A tryptophan, its broad double ring flanked along the helix by a lysine and glutamates, is the landmark of the surface we are looking at. It belongs to a death-on-curing family toxin from a type II toxin-antitoxin system of a Candidatus Aenigmatarchaeota archaeon, and our sequence may be just one domain of that protein.

Here is the target: MKVVYLTIEEVVKIHEDMIKETGGHPGIISYGNLDFTVNQAKIPKNIERIATTLFYGILTSHPFIDGNKRTAISVLETFLEENDARLVAKNEELWNIVHIVSEGKLKFEEVVKWIKEVVKW

And here is the starting binder, a nanobody: DVQLVESGGGLVQPGGSLRLSCAASESTFSTSIMAWYRQGPGEQRELVAVIGSDGSTYYADSVKGRFTISRDNAKNMVYLLMSNLRPEDTAVYYCNRLAKDPWGQGTQVTVSS

Predicted structure:
Amino acid sequence: MKVVYLTIEEVVKIHEDMIKETGGHPGIISYGNLDFTVNQAKIPKNIERIATTLFYGILTSHPFIDGNKRTAISVLETFLEENDARLVAKNEELWNIVHIVSEGKLKFEEVVKWIKEVVKW
Amino acid sequence: DVQLVESGGGLVQPGGSLRLSCAASESTFSTSIMAWYRQGPGEQRELVAVIGSDGSTYYADSVKGRFTISRDNAKNMVYLLMSNLRPEDTAVYYCNRLAKDPWGQGTQVTVSS
Repeated sequence: MKVVYLTIEEVVKIHEDMIKETGGHPGIISYGNLDFTVNQAKIPKNIERIATTLFYGILTSHPFIDGNKRTAISVLETFLEENDARLVAKNEELWNIVHIVSEGKLKFEEVVKWIKEVVKW
Repeated sequence: DVQLVESGGGLVQPGGSLRLSCAASESTFSTSIMAWYRQGPGEQRELVAVIGSDGSTYYADSVKGRFTISRDNAKNMVYLLMSNLRPEDTAVYYCNRLAKDPWGQGTQVTVSS
């Protein structure tokens, strides 16, 4: 099965659209962090690990001025949808993990395990 | 869904200690991230502590240094050891797989002189 990767331009578009819909200040505070995250996600690996790389990278490196948590969620959802999957986590569960990950309190491999539990093919 | 049963709550004086227990009904417990939550009077349910499948832990700032989460995968149990309890720790305590499961009855902790 061929993976559909997100480009940095698509990730920025997702961020801008999310901010337009939910409020806040659009923009990139660290292009380097964003570029690194997106490029790491393009290294061949399974879809769950790519999804985790995008989600975890945005949450932990804070590449955007505002809306990093909301953008990480939207990027995760969009990447999964582009690859014939969907996120099935309850809203409360999703925000719990977003908070913990953004504070650096959950290791990458634990987030991979969580992603595998909440993705439906 | 996993059935979760909380126990170990009670009335304690400020500065006291309690150990809460969470029993899970499913053998998949050992691969799950587990968490304790609490809900005080008129408050929203808040995350208190998290334990990963590898034993790594996370604590809310309000309880860091006072509470310890642990797990016993062989028994499908998660524990919350609460020390140096304060009146603001008064709440119903719940365990869950990061809100994946239906919430149980919880266990009441009351810290009062």

Every structure and binding outcome here is a computer prediction, judged by how a model scores the interface. Residues are numbered sequentially along each chain, without an antibody numbering scheme. A script chooses the replacements, always in the binder, and each trial is compared with the best design so far, which we call the reference. At first that is the starting nanobody, which the model cannot place on the target with confidence.

Trial 1 combines p.Val50Met in CDR2 with p.Arg97Met in CDR3, and is predicted to impair binding. A branched side chain and a positive one both become flexible and nonpolar. Neither design has a dependable pose, so contacts cannot tell us why.

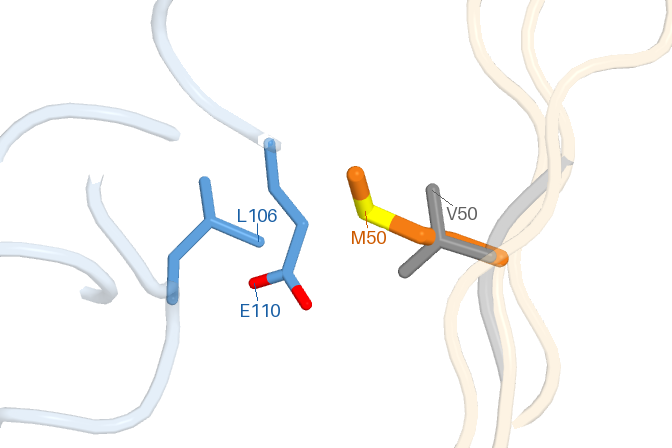
Here p.Val50Met appears near target Leu106 and Glu110, the old binder laid onto the new pose, with the old side chain gray, the new one orange and target residues blue. Throughout, dashed lines are the polar contacts of just the one model drawn; the description keeps to bonds found in a majority of the models.

Trial 2, p.Leu98Pro in CDR3, is inferior by the score. Proline restricts the backbone and removes its amide hydrogen, which may not suit this loop, but the placement remains too uncertain to say.

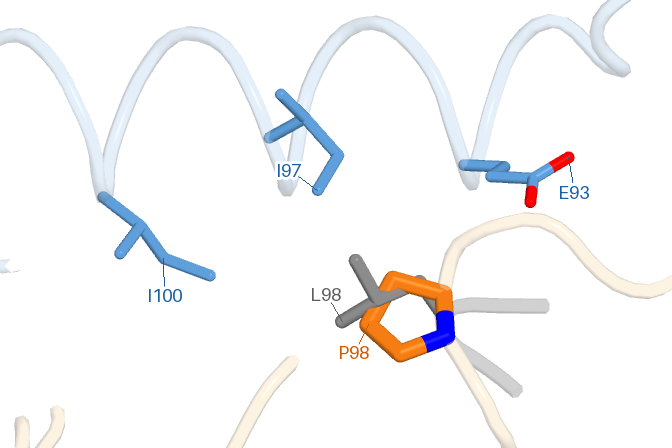
The replacement p.Leu98Pro is drawn with target Glu93, Ile97 and Ile100.

Trial 3 pairs p.Ser53His in CDR2 with p.Lys100Asn in CDR3, and the prediction is impaired binding. One position gains a ring and the other loses a charge, with no reliable interface to help us separate their effects.

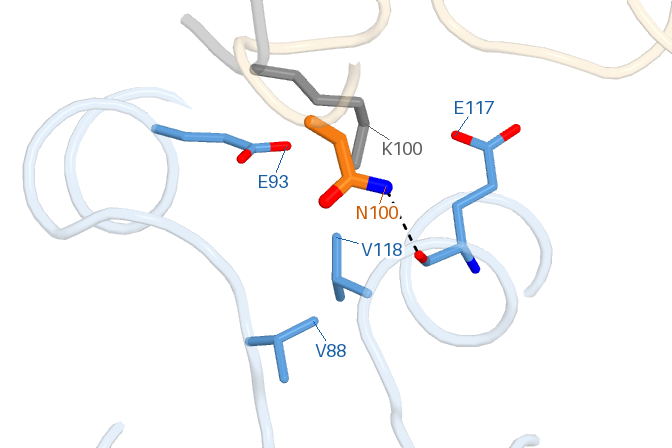
The replacement p.Lys100Asn is drawn with target Val88, Glu93, Glu117 and Val118.

Trial 4 makes p.Ser53Tyr alone, and the score is about level. We do now have contacts to inspect: the tyrosine rests against target Lys113 and makes a backbone hydrogen bond to target Glu110. They bring no clear advantage, so the serine stays.

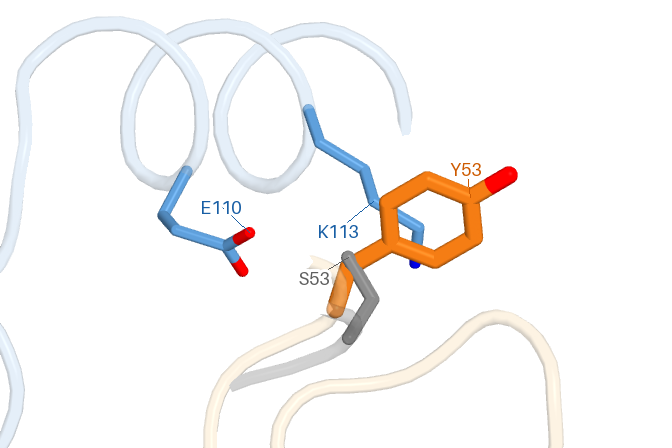
This view shows p.Ser53Tyr beside target Glu110 and Lys113.

In trial 5, p.Ser32Gly in CDR1 joins p.Ser53Gln, and the pair is inferior by the score. Glycine loosens one loop while glutamine lengthens a polar side chain in another. With no trustworthy pose before or after, the cause is open.

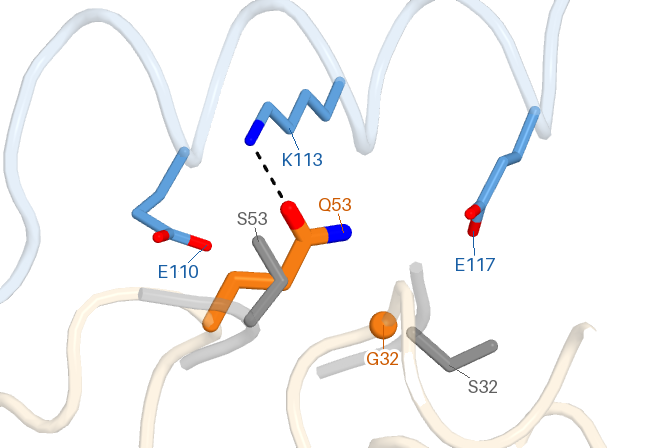
The replacements p.Ser32Gly and p.Ser53Gln appear with target Glu110, Lys113 and Glu117.

Trial 6 brings p.Leu98Met and p.Lys100Gly into CDR3, and is predicted to improve binding greatly. An uncertain placement gives way to a defined interface. Met98 lies against target Asn96 and Ile97 and makes a backbone hydrogen bond to target Trp114, the tryptophan we began with. Binder Gly100 only grazes target Lys90 and Glu93.

Unbranched methionine may settle into this partly nonpolar surface more easily than leucine, and glycine may let the loop turn or spare it a positive charge near target Lys90. We cannot divide the credit. Both replacements are carried forward in the new reference.

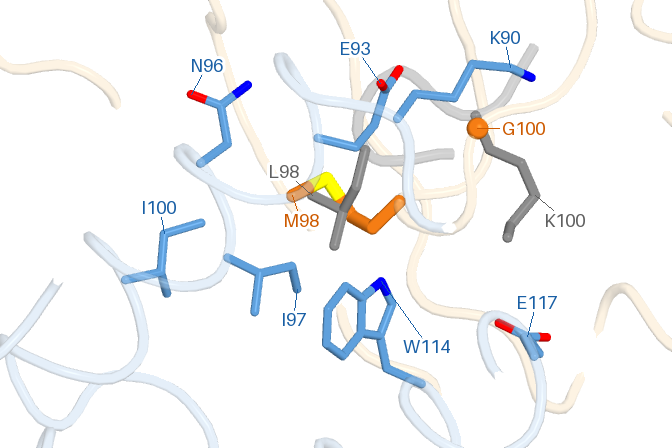
Here p.Leu98Met and p.Lys100Gly are shown among target Lys90, Glu93, Asn96, Ile97 and Trp114.

Trial 7 introduces p.Ile33Phe in CDR1 together with p.Ser53Phe, and is far inferior by the score. In the reference, Ile33 sits against target Leu106 and Glu110, while Ser53 hydrogen-bonds to target Glu110 and Lys113. The variant has no reliable pose. The rings may crowd the interface, although a ring at 53 was tolerated in the starting design, and neither replacement is tested alone.

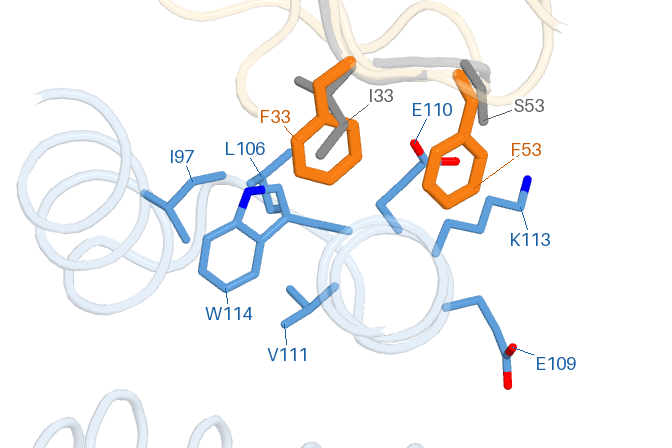
The replacements p.Ile33Phe and p.Ser53Phe are laid onto the reference pose near target Leu106, Glu110, Lys113 and Trp114.

With p.Ser53Asp and p.Met98Ile, trial 8 is predicted to impair binding severely. The model can no longer place the binder securely. Aspartate would bring a negative charge to where serine bonds with target Glu110, and branched isoleucine may not follow methionine's path across target Asn96 and Ile97. Either could be responsible.

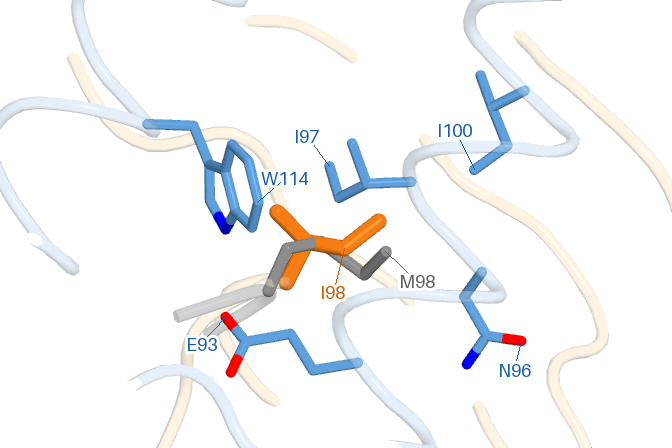
The replacement p.Met98Ile is drawn with target Asn96, Ile97, Ile100 and Trp114.

Trial 9, p.Ala99Ser in CDR3, leaves predicted binding essentially unchanged. Alanine touches target Glu117, and serine keeps that contact while adding a hydrogen bond. The new bond perhaps only replaces bonds to water. The reference keeps its alanine.

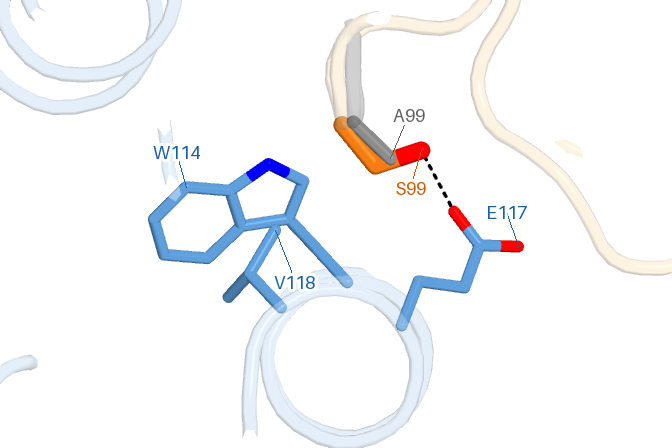
This view shows p.Ala99Ser with target Trp114, Glu117 and Val118.

Trial 10 combines p.Tyr58Leu in CDR2 with p.Arg97Asn, and comes out far inferior by the score. Tyr58 had hydrogen-bonded to target His99 while lying against target Ile100 and Lys105, and Arg97 had formed a salt bridge with target Glu117. Leucine lacks the hydroxyl and asparagine the charge, so either loss might explain why the pose becomes uncertain.

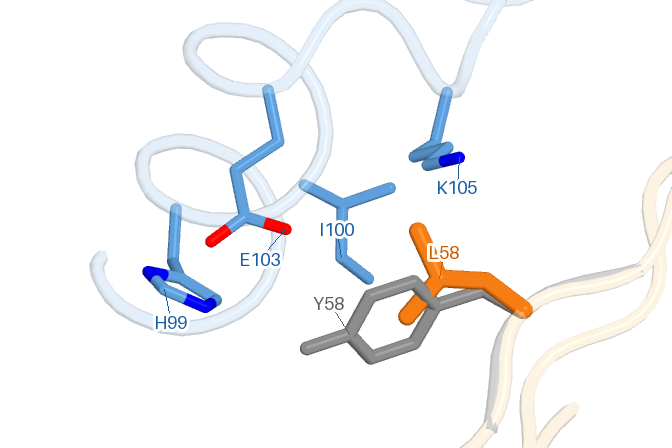
The replacement p.Tyr58Leu is laid onto the reference pose beside target His99, Ile100 and Lys105.

For trial 11 we have p.Ser53Asp with p.Tyr58Asn, predicted to impair binding sharply. Again no dependable pose emerges. Asparagine can hydrogen-bond, but it lacks the reach and flat surface that tyrosine offers target His99 and Ile100. Possible repulsion between Asp53 and target Glu110 confounds the comparison.

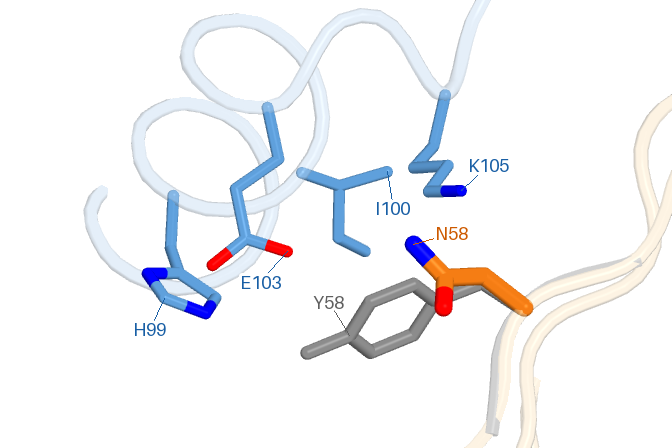
Here p.Tyr58Asn is overlaid on the reference pose with target His99, Ile100 and Lys105.

Trial 12, p.Ile33Met alone, is inferior by the score. Methionine keeps the contact with target Leu106, leaves target Glu110 and reaches target Ile97 and Trp114. CDR3 also picks up contacts with target Lys90 and Glu93. But binder Val50 comes away from target Ile100, Tyr58 loses its hydrogen bond to target His99, and Ala99 leaves target Glu117. The longer side chain seems to shift the binder, giving up contacts worth more than those it gains.

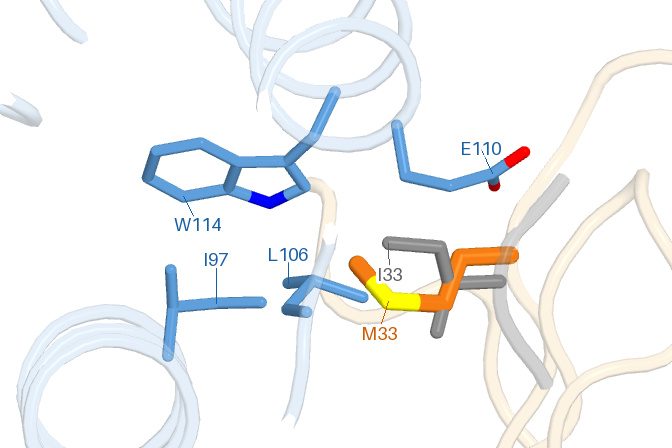
The replacement p.Ile33Met appears among target Ile97, Leu106, Glu110 and Trp114.

Trial 13 makes p.Asp101Tyr in CDR3, and is predicted to impair binding greatly. The aspartate only brushes target Lys90, and the tyrosine finds no lasting partner on the target. A salt bridge from framework Arg45 to target Glu92 also disappears. These changes hardly explain so large a drop; perhaps the aspartate supports the loop's shape or supplies a useful charge near the lysine.

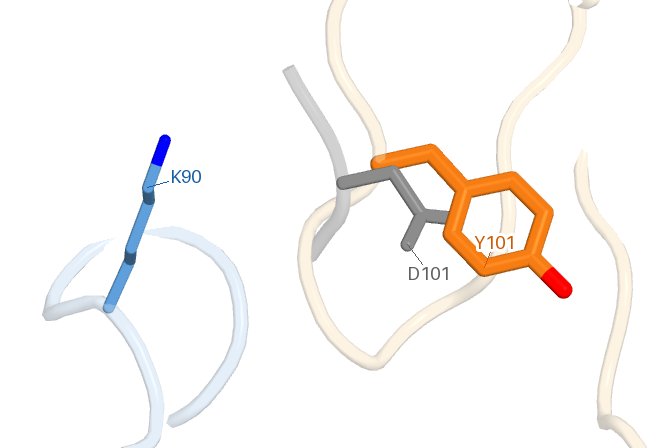
This view shows p.Asp101Tyr and target Lys90.

Trial 14 is p.Tyr58Asp on its own, and it is far inferior by the score. A short, charged side chain replaces the ring that covered target Ile100 and Lys105 and presented a hydroxyl to target His99, and the pose is no longer credible. This time we can attribute the loss to position 58.

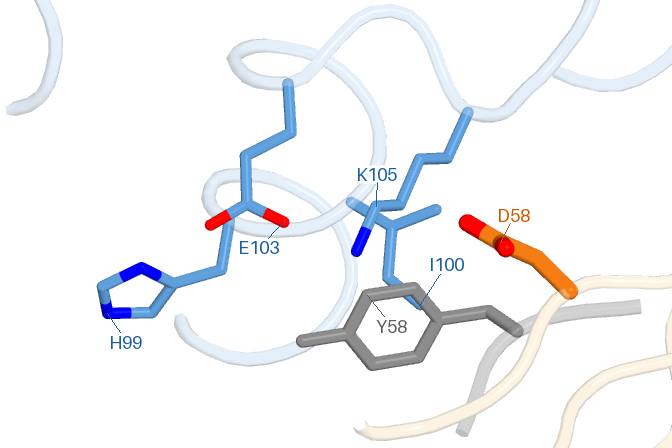
The replacement p.Tyr58Asp is drawn with target His99, Ile100, Glu103 and Lys105.

In trial 15, p.Met98Tyr and p.Ala99Leu together are predicted to impair binding heavily. Methionine fitted against target Asn96 and Ile97, and alanine against target Glu117. Enlarging both neighbours may overfill that space, though without a firm pose we cannot locate a clash.

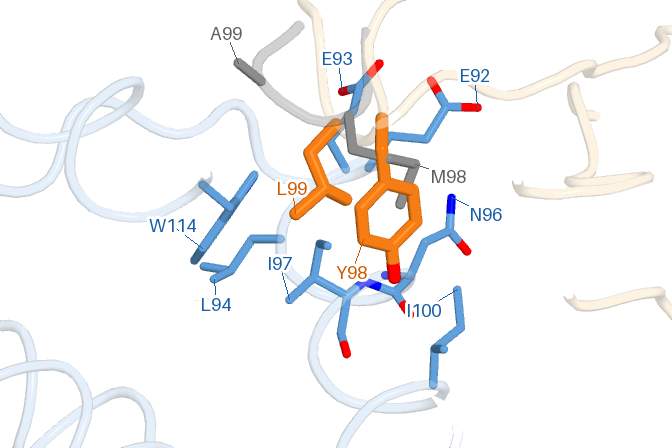
Here p.Met98Tyr and p.Ala99Leu are laid onto the reference pose near target Glu93, Asn96, Ile97 and Trp114.

Trial 16 pairs p.Tyr58Leu with p.Ala99Ile, and by the score it is greatly inferior. The binder's placement is again unresolved. Leucine cannot make tyrosine's hydrogen bond to target His99, and isoleucine puts nonpolar bulk beside charged target Glu117. Both are plausible causes.

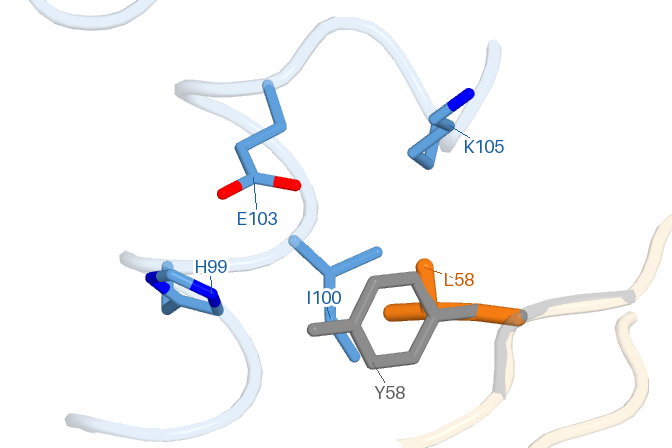
The replacement p.Tyr58Leu is overlaid on the reference pose with target His99, Ile100, Glu103 and Lys105.

Trial 17, p.Asp54Thr in CDR2, is predicted to improve binding. The aspartate touched target Glu110 and made a backbone hydrogen bond to it, but held two negative charges close together. Threonine keeps those contacts and adds a hydrogen bond of its own, plausibly exchanging repulsion for attraction.

Around it, binder Gly55 gains a backbone hydrogen bond to target Glu110, Ser56 meets target Leu106, and Ile33 trades target Glu110 for Trp114. Ser53 loses its side-chain bond to that glutamate. The bridge from Arg45 to target Glu92 goes too, so it appears dispensable. The threonine is kept.

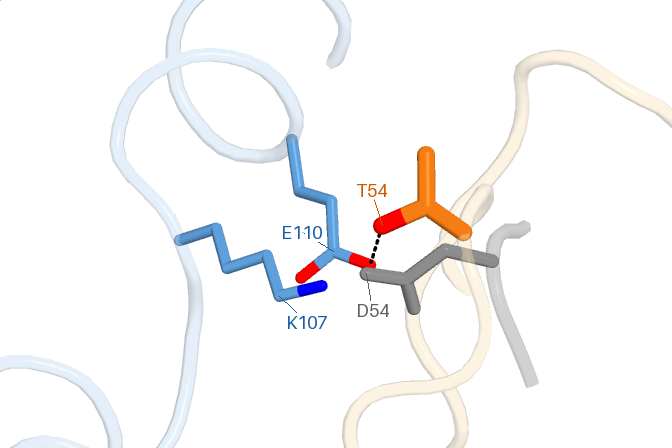
This view shows p.Asp54Thr beside target Lys107 and Glu110.

The best design overall therefore carries p.Asp54Thr, p.Leu98Met and p.Lys100Gly. It is far superior to the start by the score, and its predicted interface is confident.

Its sequence is: DVQLVESGGGLVQPGGSLRLSCAASESTFSTSIMAWYRQGPGEQRELVAVIGSTGSTYYADSVKGRFTISRDNAKNMVYLLMSNLRPEDTAVYYCNRMAGDPWGQGTQVTVSS

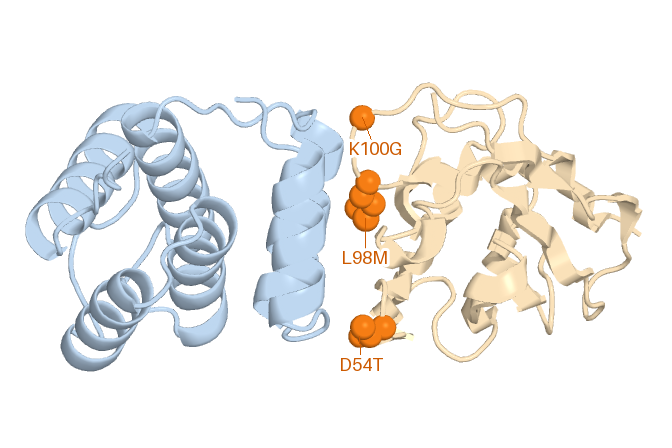
The whole final complex has the target in pale blue, the binder in pale orange and the side chains that differ from the start as orange spheres.

So what does this target want? The predictions favor small, neutral, polar residues around target Glu110, where binder Ser53, Thr54, Gly55 and Ser56 offer backbone and hydroxyl hydrogen bonds. Target Glu117 is met by a positive charge from binder Arg97 and a hydrogen bond from Ser32, with small alanine or serine tolerated at binder position 99.

Between these glutamates and beside them, the predictions favor closely fitted nonpolar side chains: binder Ile33 against target Leu106 and Trp114, Val50 against target Ile100, and Met98 over target Asn96 and Ile97. Binder Tyr58 supplies both a ring and a hydroxyl at target His99, Ile100 and Lys105. In CDR3, Gly100 makes a backbone hydrogen bond to target Glu93, although its benefit is seen only together with Met98, and Asp101 is worth keeping despite its faint contact.

The predictions argue against negative charge beside target Glu110, against giving up the tyrosine at binder position 58, and against a longer side chain at 33. More tentatively, since those replacements came in pairs, they discourage branching or a ring at binder position 98 and extra bulk at 99.